Nanobody recognition of a glutaredoxin domain-containing protein

The target was a glutaredoxin domain-containing protein from Macrostomum lignano.

Target sequence: MSLRIFVSSTSGSMKIKEQQAYIKRILDGLGLAYEEIDISDPKNAEAKAEMQEAAKTHSKSVVPPHLLRDNNYIGDGQDFYDAVEDDNIEVFLQVPGAKEKKIEPLEKGGSDENDTEKVPQD

Starting nanobody, numbered sequentially along the chain: QVQLVESGGGLVQAGDSLRLSCAASGRFVDLLSMGWFRQAPGKERERVASINDDGSSTDYADSVKGRFTISRDNAKRTLYLQMNTLKPEDTAVYYCAAWGPFMKDYWGQGTQVTVSS

All structures and binding outcomes described here were computed, not measured.

Step 1. The starting binder, the first incumbent, received Phe28 to Leu in CDR1, with Phe102 to Tyr and Lys104 to Ser in CDR3. On the target, Phe28 had touched Ile26, Leu30 and Val84; Phe102 had touched Gln19, Tyr22, Gly77, Gln78 and Tyr81; and Lys104 had touched Tyr81 and Glu85. Introducing these mutations greatly decreased predicted affinity. No reliable pose emerged, and no single mutation could be blamed.

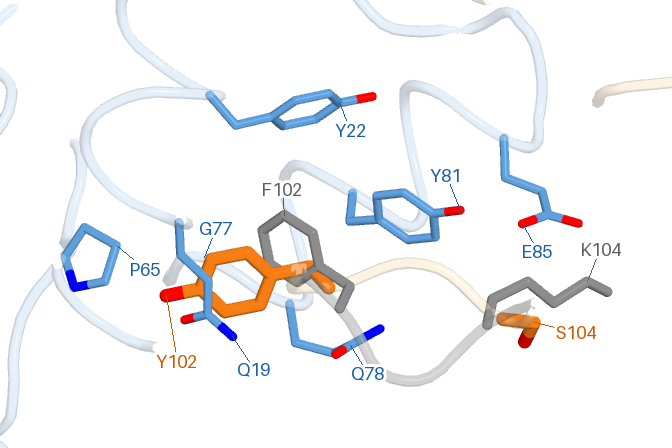
Phe102 to Tyr and Lys104 to Ser, overlaid on the earlier pose near target Tyr22, Tyr81 and Glu85, with old side chains gray, new ones orange and target residues blue. Only one of the repeated predictions is pictured each time, with dashes for its possible hydrogen bonds; the text goes by what most predictions agree on, which may be fewer bonds.

Step 2. Tyr106 to Leu removed a CDR3 side chain that had hydrogen-bonded to target Tyr81 and Glu85. When leucine was put in, predicted affinity fell. The complex became uncertain, plausibly because leucine has no hydroxyl to supply those bonds.

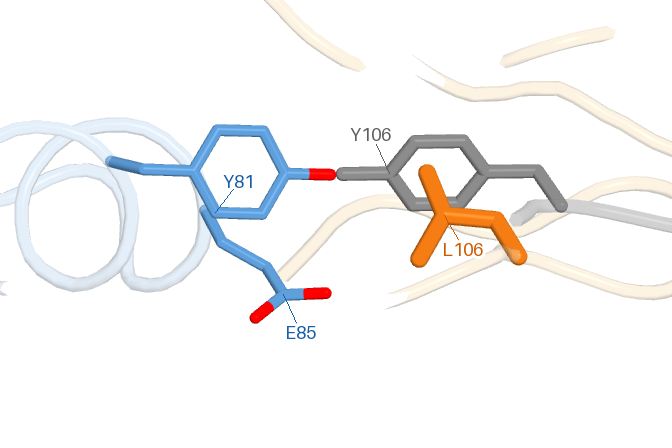
Tyr106 to Leu, beside target Tyr81 and Glu85.

Step 3. Pro101 to Ser altered a CDR3 residue that had rested against target Glu18, Gln19 and Tyr22, its backbone hydrogen-bonded to Gln19. Carrying serine, the binder was severely impaired in predicted binding and could not be placed reliably. Proline probably supplied both a packing surface and a constraint on the loop.

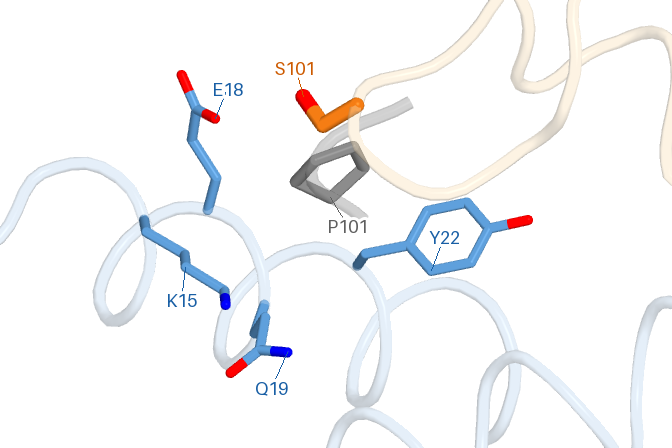
Pro101 to Ser, near target Glu18, Gln19 and Tyr22.

Step 4. Arg27 to Asn and Phe28 to Ala were combined in CDR1. The arginine had formed a salt bridge with target Glu90, and the phenylalanine had covered target Ile26, Leu30 and Val84. With both in place, modelled engagement was far worse than the incumbent's. No dependable pose remained, and lost charge, lost bulk or both may have been responsible.

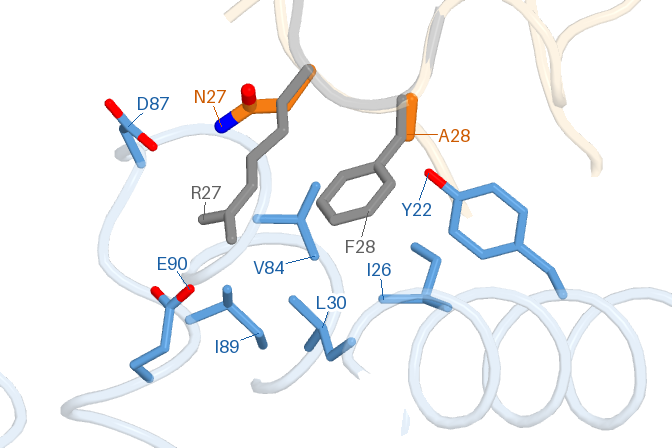
Arg27 to Asn and Phe28 to Ala, overlaid on the earlier pose near target Ile26, Val84 and Glu90.

Step 5. Asp53 to Trp replaced the CDR2 partner in a salt bridge with target Arg25. Computationally, the variant bound more favorably and became the incumbent. Trp53 lay against Arg25, and the binder's Pro101 gained a backbone hydrogen bond to target Lys15. An indole can offer arginine a broad surface and a cation–π attraction, which may have outweighed the ion pair.

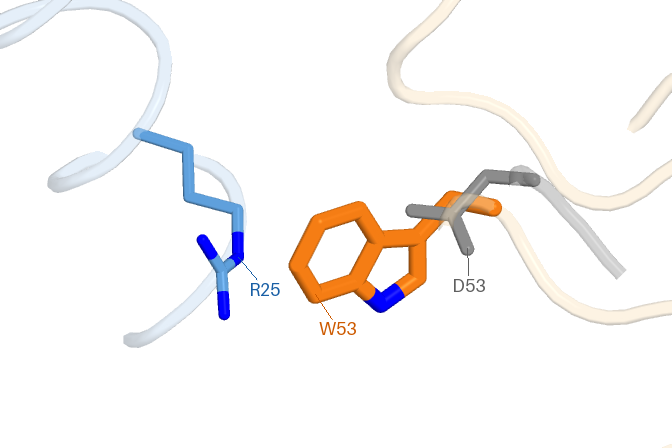
Asp53 to Trp, beside target Arg25.

Step 6. Phe28 to Tyr added a hydroxyl to the ring that met target Ile26, Leu30 and Val84. Introducing it decreased predicted affinity. Tyr28 kept two of those partners but lost Leu30, and the bond from binder Pro101 to target Lys15 disappeared. The hydroxyl was probably ill suited to so nonpolar a patch.

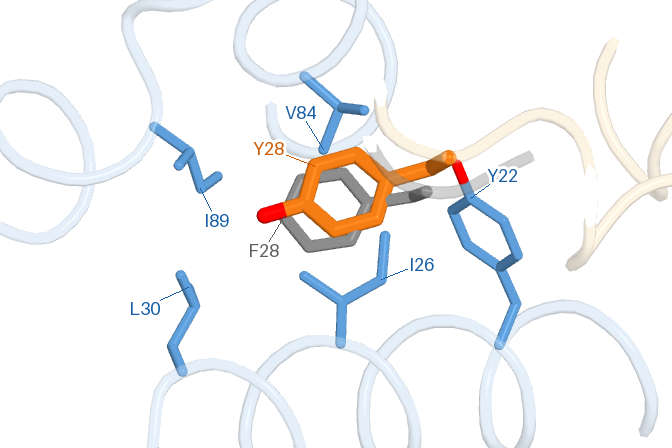
Phe28 to Tyr, among target Ile26, Leu30 and Val84.

Step 7. Arg27 to Leu removed a charge that, in the incumbent, bridged to both Asp87 and Glu90 of the target. When leucine took this position, predicted affinity fell sharply. No trustworthy pose was found, consistent with the acidic pair needing a positive partner.

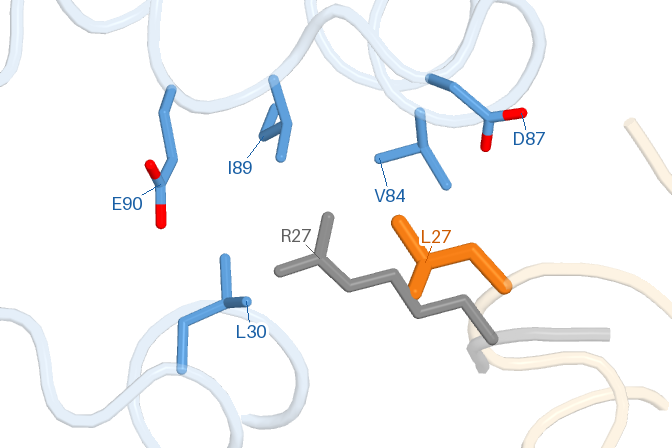
Arg27 to Leu, near target Asp87 and Glu90.

Step 8. Leu31 to Tyr in CDR1 accompanied Gly100 to Pro in CDR3. The leucine had touched target Arg25 and Ile26, while the glycine had no persistent contact. Carrying both, the binder was improved in predicted binding and became the incumbent. In a shifted pose, Tyr31 added target Tyr22, Pro100 met target Tyr81, and Phe28 reached target Ile89. Against this, Pro101 lost its bond to target Lys15, Tyr106 stopped packing against target Glu85, and Arg27 approached the like charge of target Lys101. Broader packing or a stiffer loop could explain the net gain.

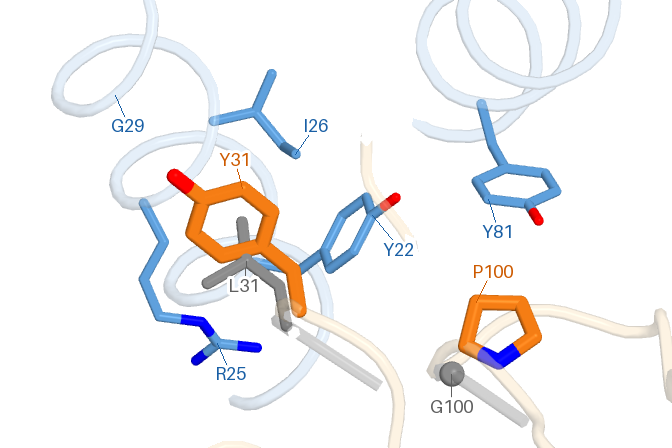
Leu31 to Tyr and Gly100 to Pro, with target Tyr22, Arg25, Ile26 and Tyr81.

Step 9. Tyr31 to His put a smaller ring where the binder touched target Tyr22, Arg25 and Ile26. With histidine in place, the target was predicted to be engaged better, and this variant became the incumbent. His31 kept all three contacts and added two hydrogen bonds to Arg25, one involving backbone, which likely helped. Elsewhere, Phe102 reached target Ile23, Met103 made a backbone hydrogen bond to target Gln78, and Tyr106 again leaned on target Glu85. Arg27 was no longer near target Lys101, and Phe28 left target Ile89.

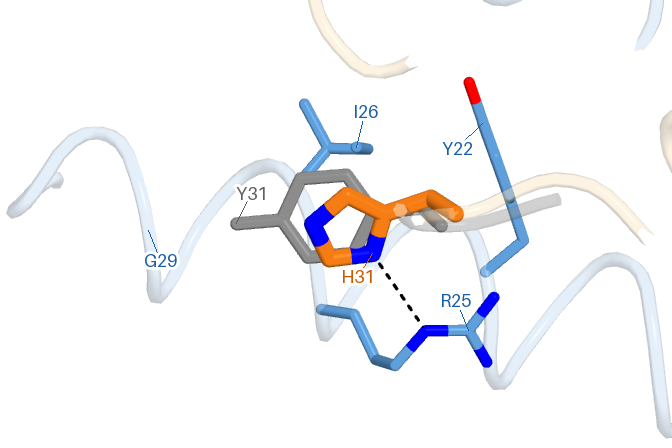
Tyr31 to His, beside target Tyr22, Arg25 and Ile26.

Step 10. Trp53 to Asp and Pro100 to Gly restored two starting residues at positions touching target Arg25 and Tyr81, respectively. Computationally, this binder bound much less favorably than the incumbent. Asp53 recovered its salt bridge, but Gly100 only grazed Tyr81, and binder His31 lost both hydrogen bonds to Arg25. The ion pair apparently could not make up for those losses.

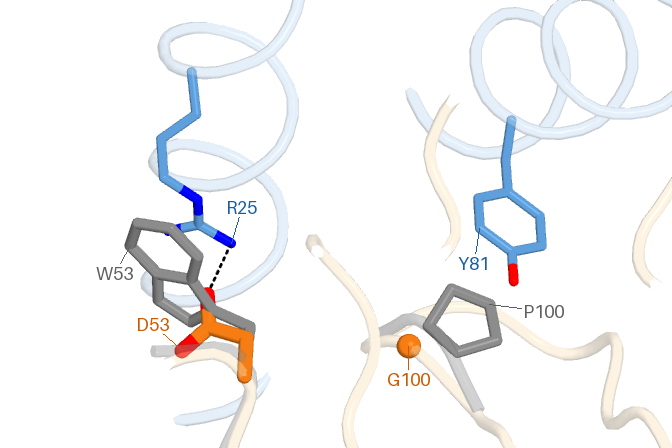
Trp53 to Asp and Pro100 to Gly, with target Arg25 and Tyr81.

Step 11. Phe28 to Ile and Pro101 to Arg changed the ring on target Ile26, Leu30 and Val84 and the proline against target Glu18, Gln19 and Tyr22. Introducing the pair greatly decreased predicted affinity. The pose was unresolved, and earlier losses at both positions suggested that either mutation could have contributed.

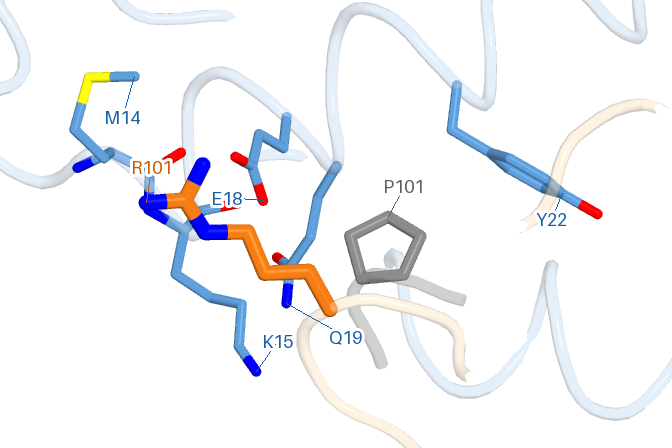
Pro101 to Arg, overlaid on the earlier pose near target Glu18, Gln19 and Tyr22.

Step 12. Phe28 to Leu was now made alone, at the contact with target Ile26, Leu30 and Val84. When leucine replaced the ring, predicted affinity fell steeply, leaving no reliable pose. Hydrophobicity alone seemed insufficient, and the patch probably required phenylalanine's size and flat shape.

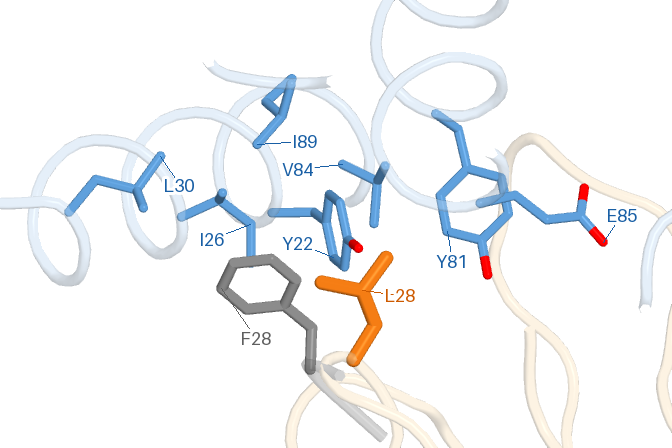
Phe28 to Leu, overlaid on the earlier pose near target Ile26, Leu30 and Val84.

Step 13. Phe102 to Trp enlarged the ring lying among target Gln19, Tyr22, Ile23, Gly77, Gln78 and Tyr81. Carrying tryptophan, the binder was greatly impaired in predicted binding. Trp102 kept the same neighbors, but the pose moved. Although Phe28 gained target Ile89, Met103 lost its bond to target Gln78 and Tyr106 its packing against target Glu85. In this loop, the larger ring may have displaced nearby residues.

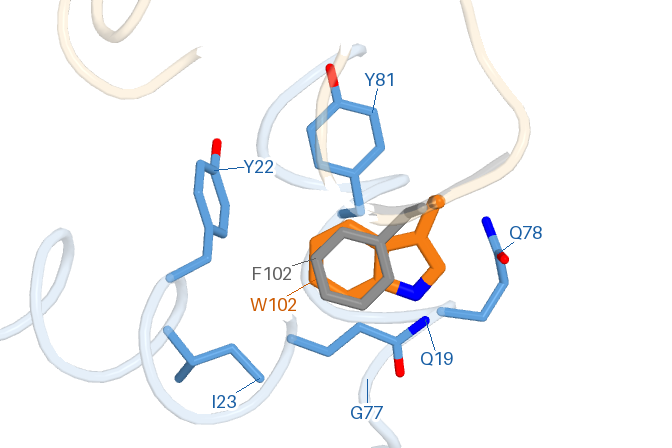
Phe102 to Trp, with the old binder overlaid on the new pose near target Tyr22, Gln78 and Tyr81.

Step 14. Tyr106 to Asn shortened the side chain hydrogen-bonded to target Tyr81 and Glu85. With asparagine in place, modelled engagement was far worse. Asn106 held no lasting contact, and the binder shifted, gaining contacts through its Gln1, Leu32 and Trp99 but losing hydrogen bonds to target Arg25 and Gln19. Together with step 2, this suggested a need for both reach and polarity.

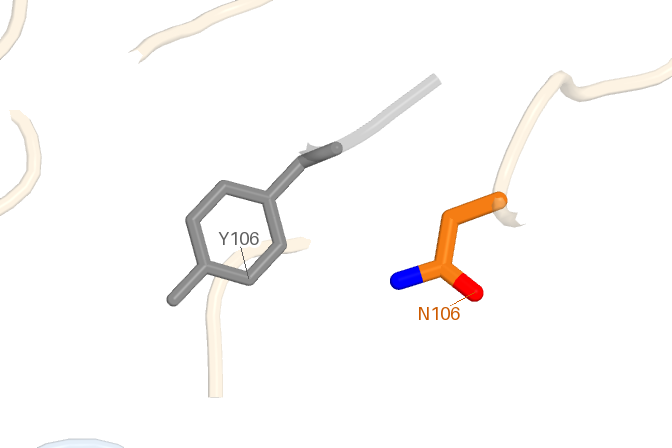
Tyr106 to Asn, with the old binder overlaid on the new pose and no target residue close enough to draw.

Step 15. Arg27 to Gly, Phe28 to Tyr and Phe102 to Asn altered, respectively, the contacts with the target's acidic pair, its Ile26 patch and its site around Tyr22 and Tyr81. Computationally, the variant bound far less favorably, with no credible pose. Several anchors had probably been weakened at once.

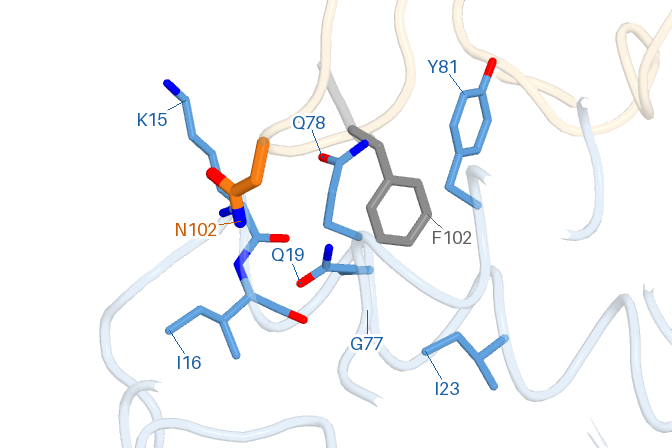
Phe102 to Asn, near target Gln19, Ile23, Gln78 and Tyr81.

Step 16. Arg27 to Lys, His31 to Tyr and Pro100 to Met came together. The old residues had, respectively, bridged to target Asp87 and Glu90, hydrogen-bonded to target Arg25 and touched target Tyr81. Introducing all three sharply decreased predicted affinity and left the pose uncertain. Tyrosine had already fared worse than histidine at position 31, but the effects of lysine and methionine could not be separated.

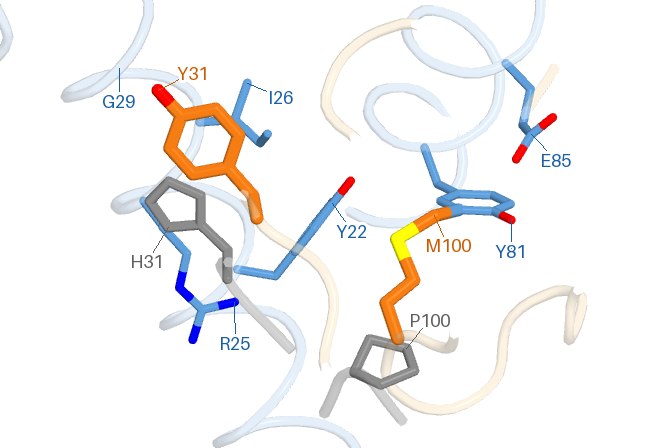
His31 to Tyr and Pro100 to Met, with target Tyr22, Arg25 and Tyr81.

Step 17. Phe102 to Met removed the ring set among target Gln19, Tyr22, Tyr81 and their neighbors, while Asp105 to Ser changed a CDR3 residue without a steady partner. When both were put in, predicted affinity fell markedly. In an altered pose, Met102 met target Lys15, Ile16 and Gln19, Ser105 touched target Val119, and Met103 lost its bond to target Gln78. A flexible chain may have been unable to hold the ring's place.

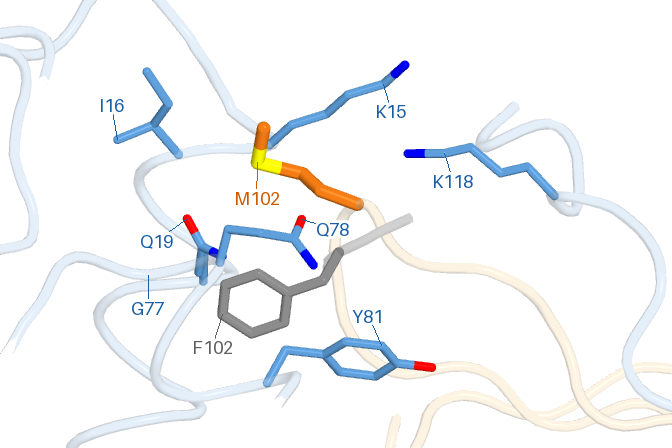
Phe102 to Met, near target Lys15, Ile16 and Gln19.

Step 18. Asp30 to Asn in CDR1 was combined with Phe102 to Trp and Met103 to Pro. Asp30 had no stable contact, Phe102 occupied the site around target Tyr22 and Tyr81, and Met103 touched target Gln78 and made a backbone hydrogen bond to it. Carrying all three, the binder was improved in predicted binding and became the incumbent. Trp102 kept the old ring's partners, Pro103 only brushed Gln78, and Asn30 found no steady partner. Phe28 gained target Ile89, while Tyr106 lost its packing against target Glu85. Since tryptophan alone had been harmful, proline may have reshaped the loop to accommodate it, although a role for Asn30 could not be excluded.

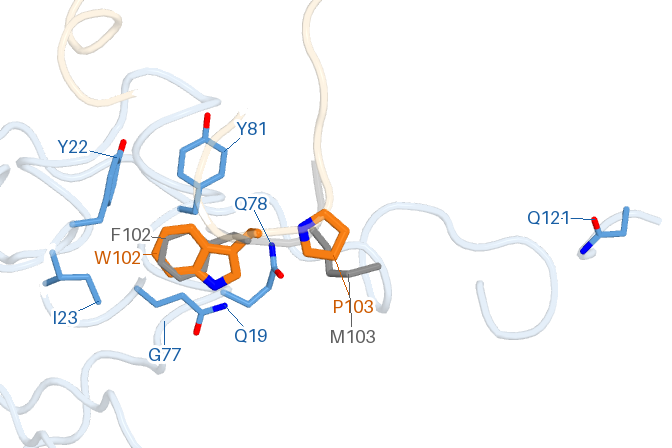
Phe102 to Trp and Met103 to Pro, among target Tyr22, Gln78 and Tyr81.

Step 19. Phe28 to Trp, His31 to Gln and Tyr106 to Ser changed the ring on the target's Ile26 patch, the hydrogen-bond partner of target Arg25, and that of target Tyr81 and Glu85. With these in place, modelled engagement was far worse than the incumbent's. The pose moved: Trp28 lost target Val84 and Ile89, Gln31 held Arg25 only by the backbone bond, and Ser106 made no lasting contact. An oversized ring and missing hydrogen bonds were both plausible causes.

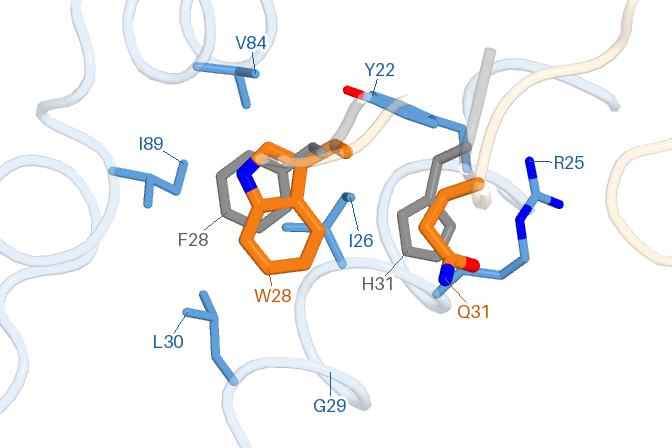
Phe28 to Trp and His31 to Gln, near target Arg25, Ile26, Leu30 and Val84.

The best design came from step 18 and was predicted to bind far better than the start, with a confidently modelled interface. It carried Asp30 to Asn, Leu31 to His, Asp53 to Trp, Gly100 to Pro, Phe102 to Trp and Met103 to Pro.

Final sequence: QVQLVESGGGLVQAGDSLRLSCAASGRFVNHLSMGWFRQAPGKERERVASINWDGSSTDYADSVKGRFTISRDNAKRTLYLQMNTLKPEDTAVYYCAAWPPWPKDYWGQGTQVTVSS

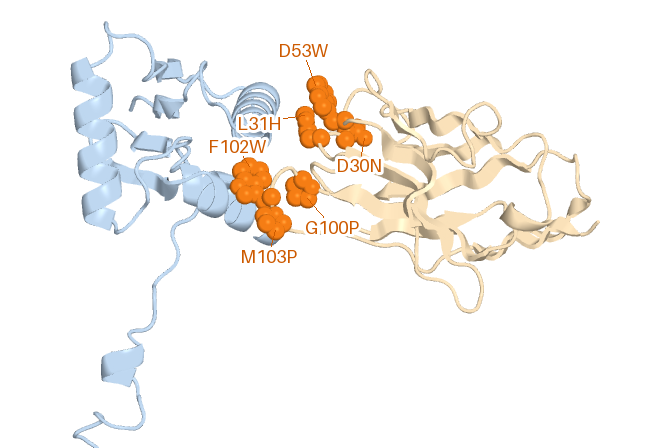
The final complex, with the target pale blue, the binder pale orange and side chains differing from the start as orange spheres.

The predictions favored a binder that gripped a mostly helical surface with rings and a few polar anchors. In CDR1, they favored Arg27 against target Asp87 and Glu90, and Phe28 on target Ile26, Leu30, Val84 and Ile89. Target Arg25 was best served by hydrogen bonds from binder His31 and packing from binder Trp53.

In CDR3, they favored Pro101 against target Gln19, an aromatic residue at 102 beside target Tyr22 and Tyr81, and Tyr106 bonded to target Tyr81 and Glu85. Binder Pro100 touched target Tyr81 and binder Lys104 formed a salt bridge with target Glu85, though neither was tested alone. Changes to avoid included removing the charge at 27, making Phe28 aliphatic or more polar, giving up Pro101 and shortening Tyr106. Trp102 was favored only in the company of Asn30 and Pro103.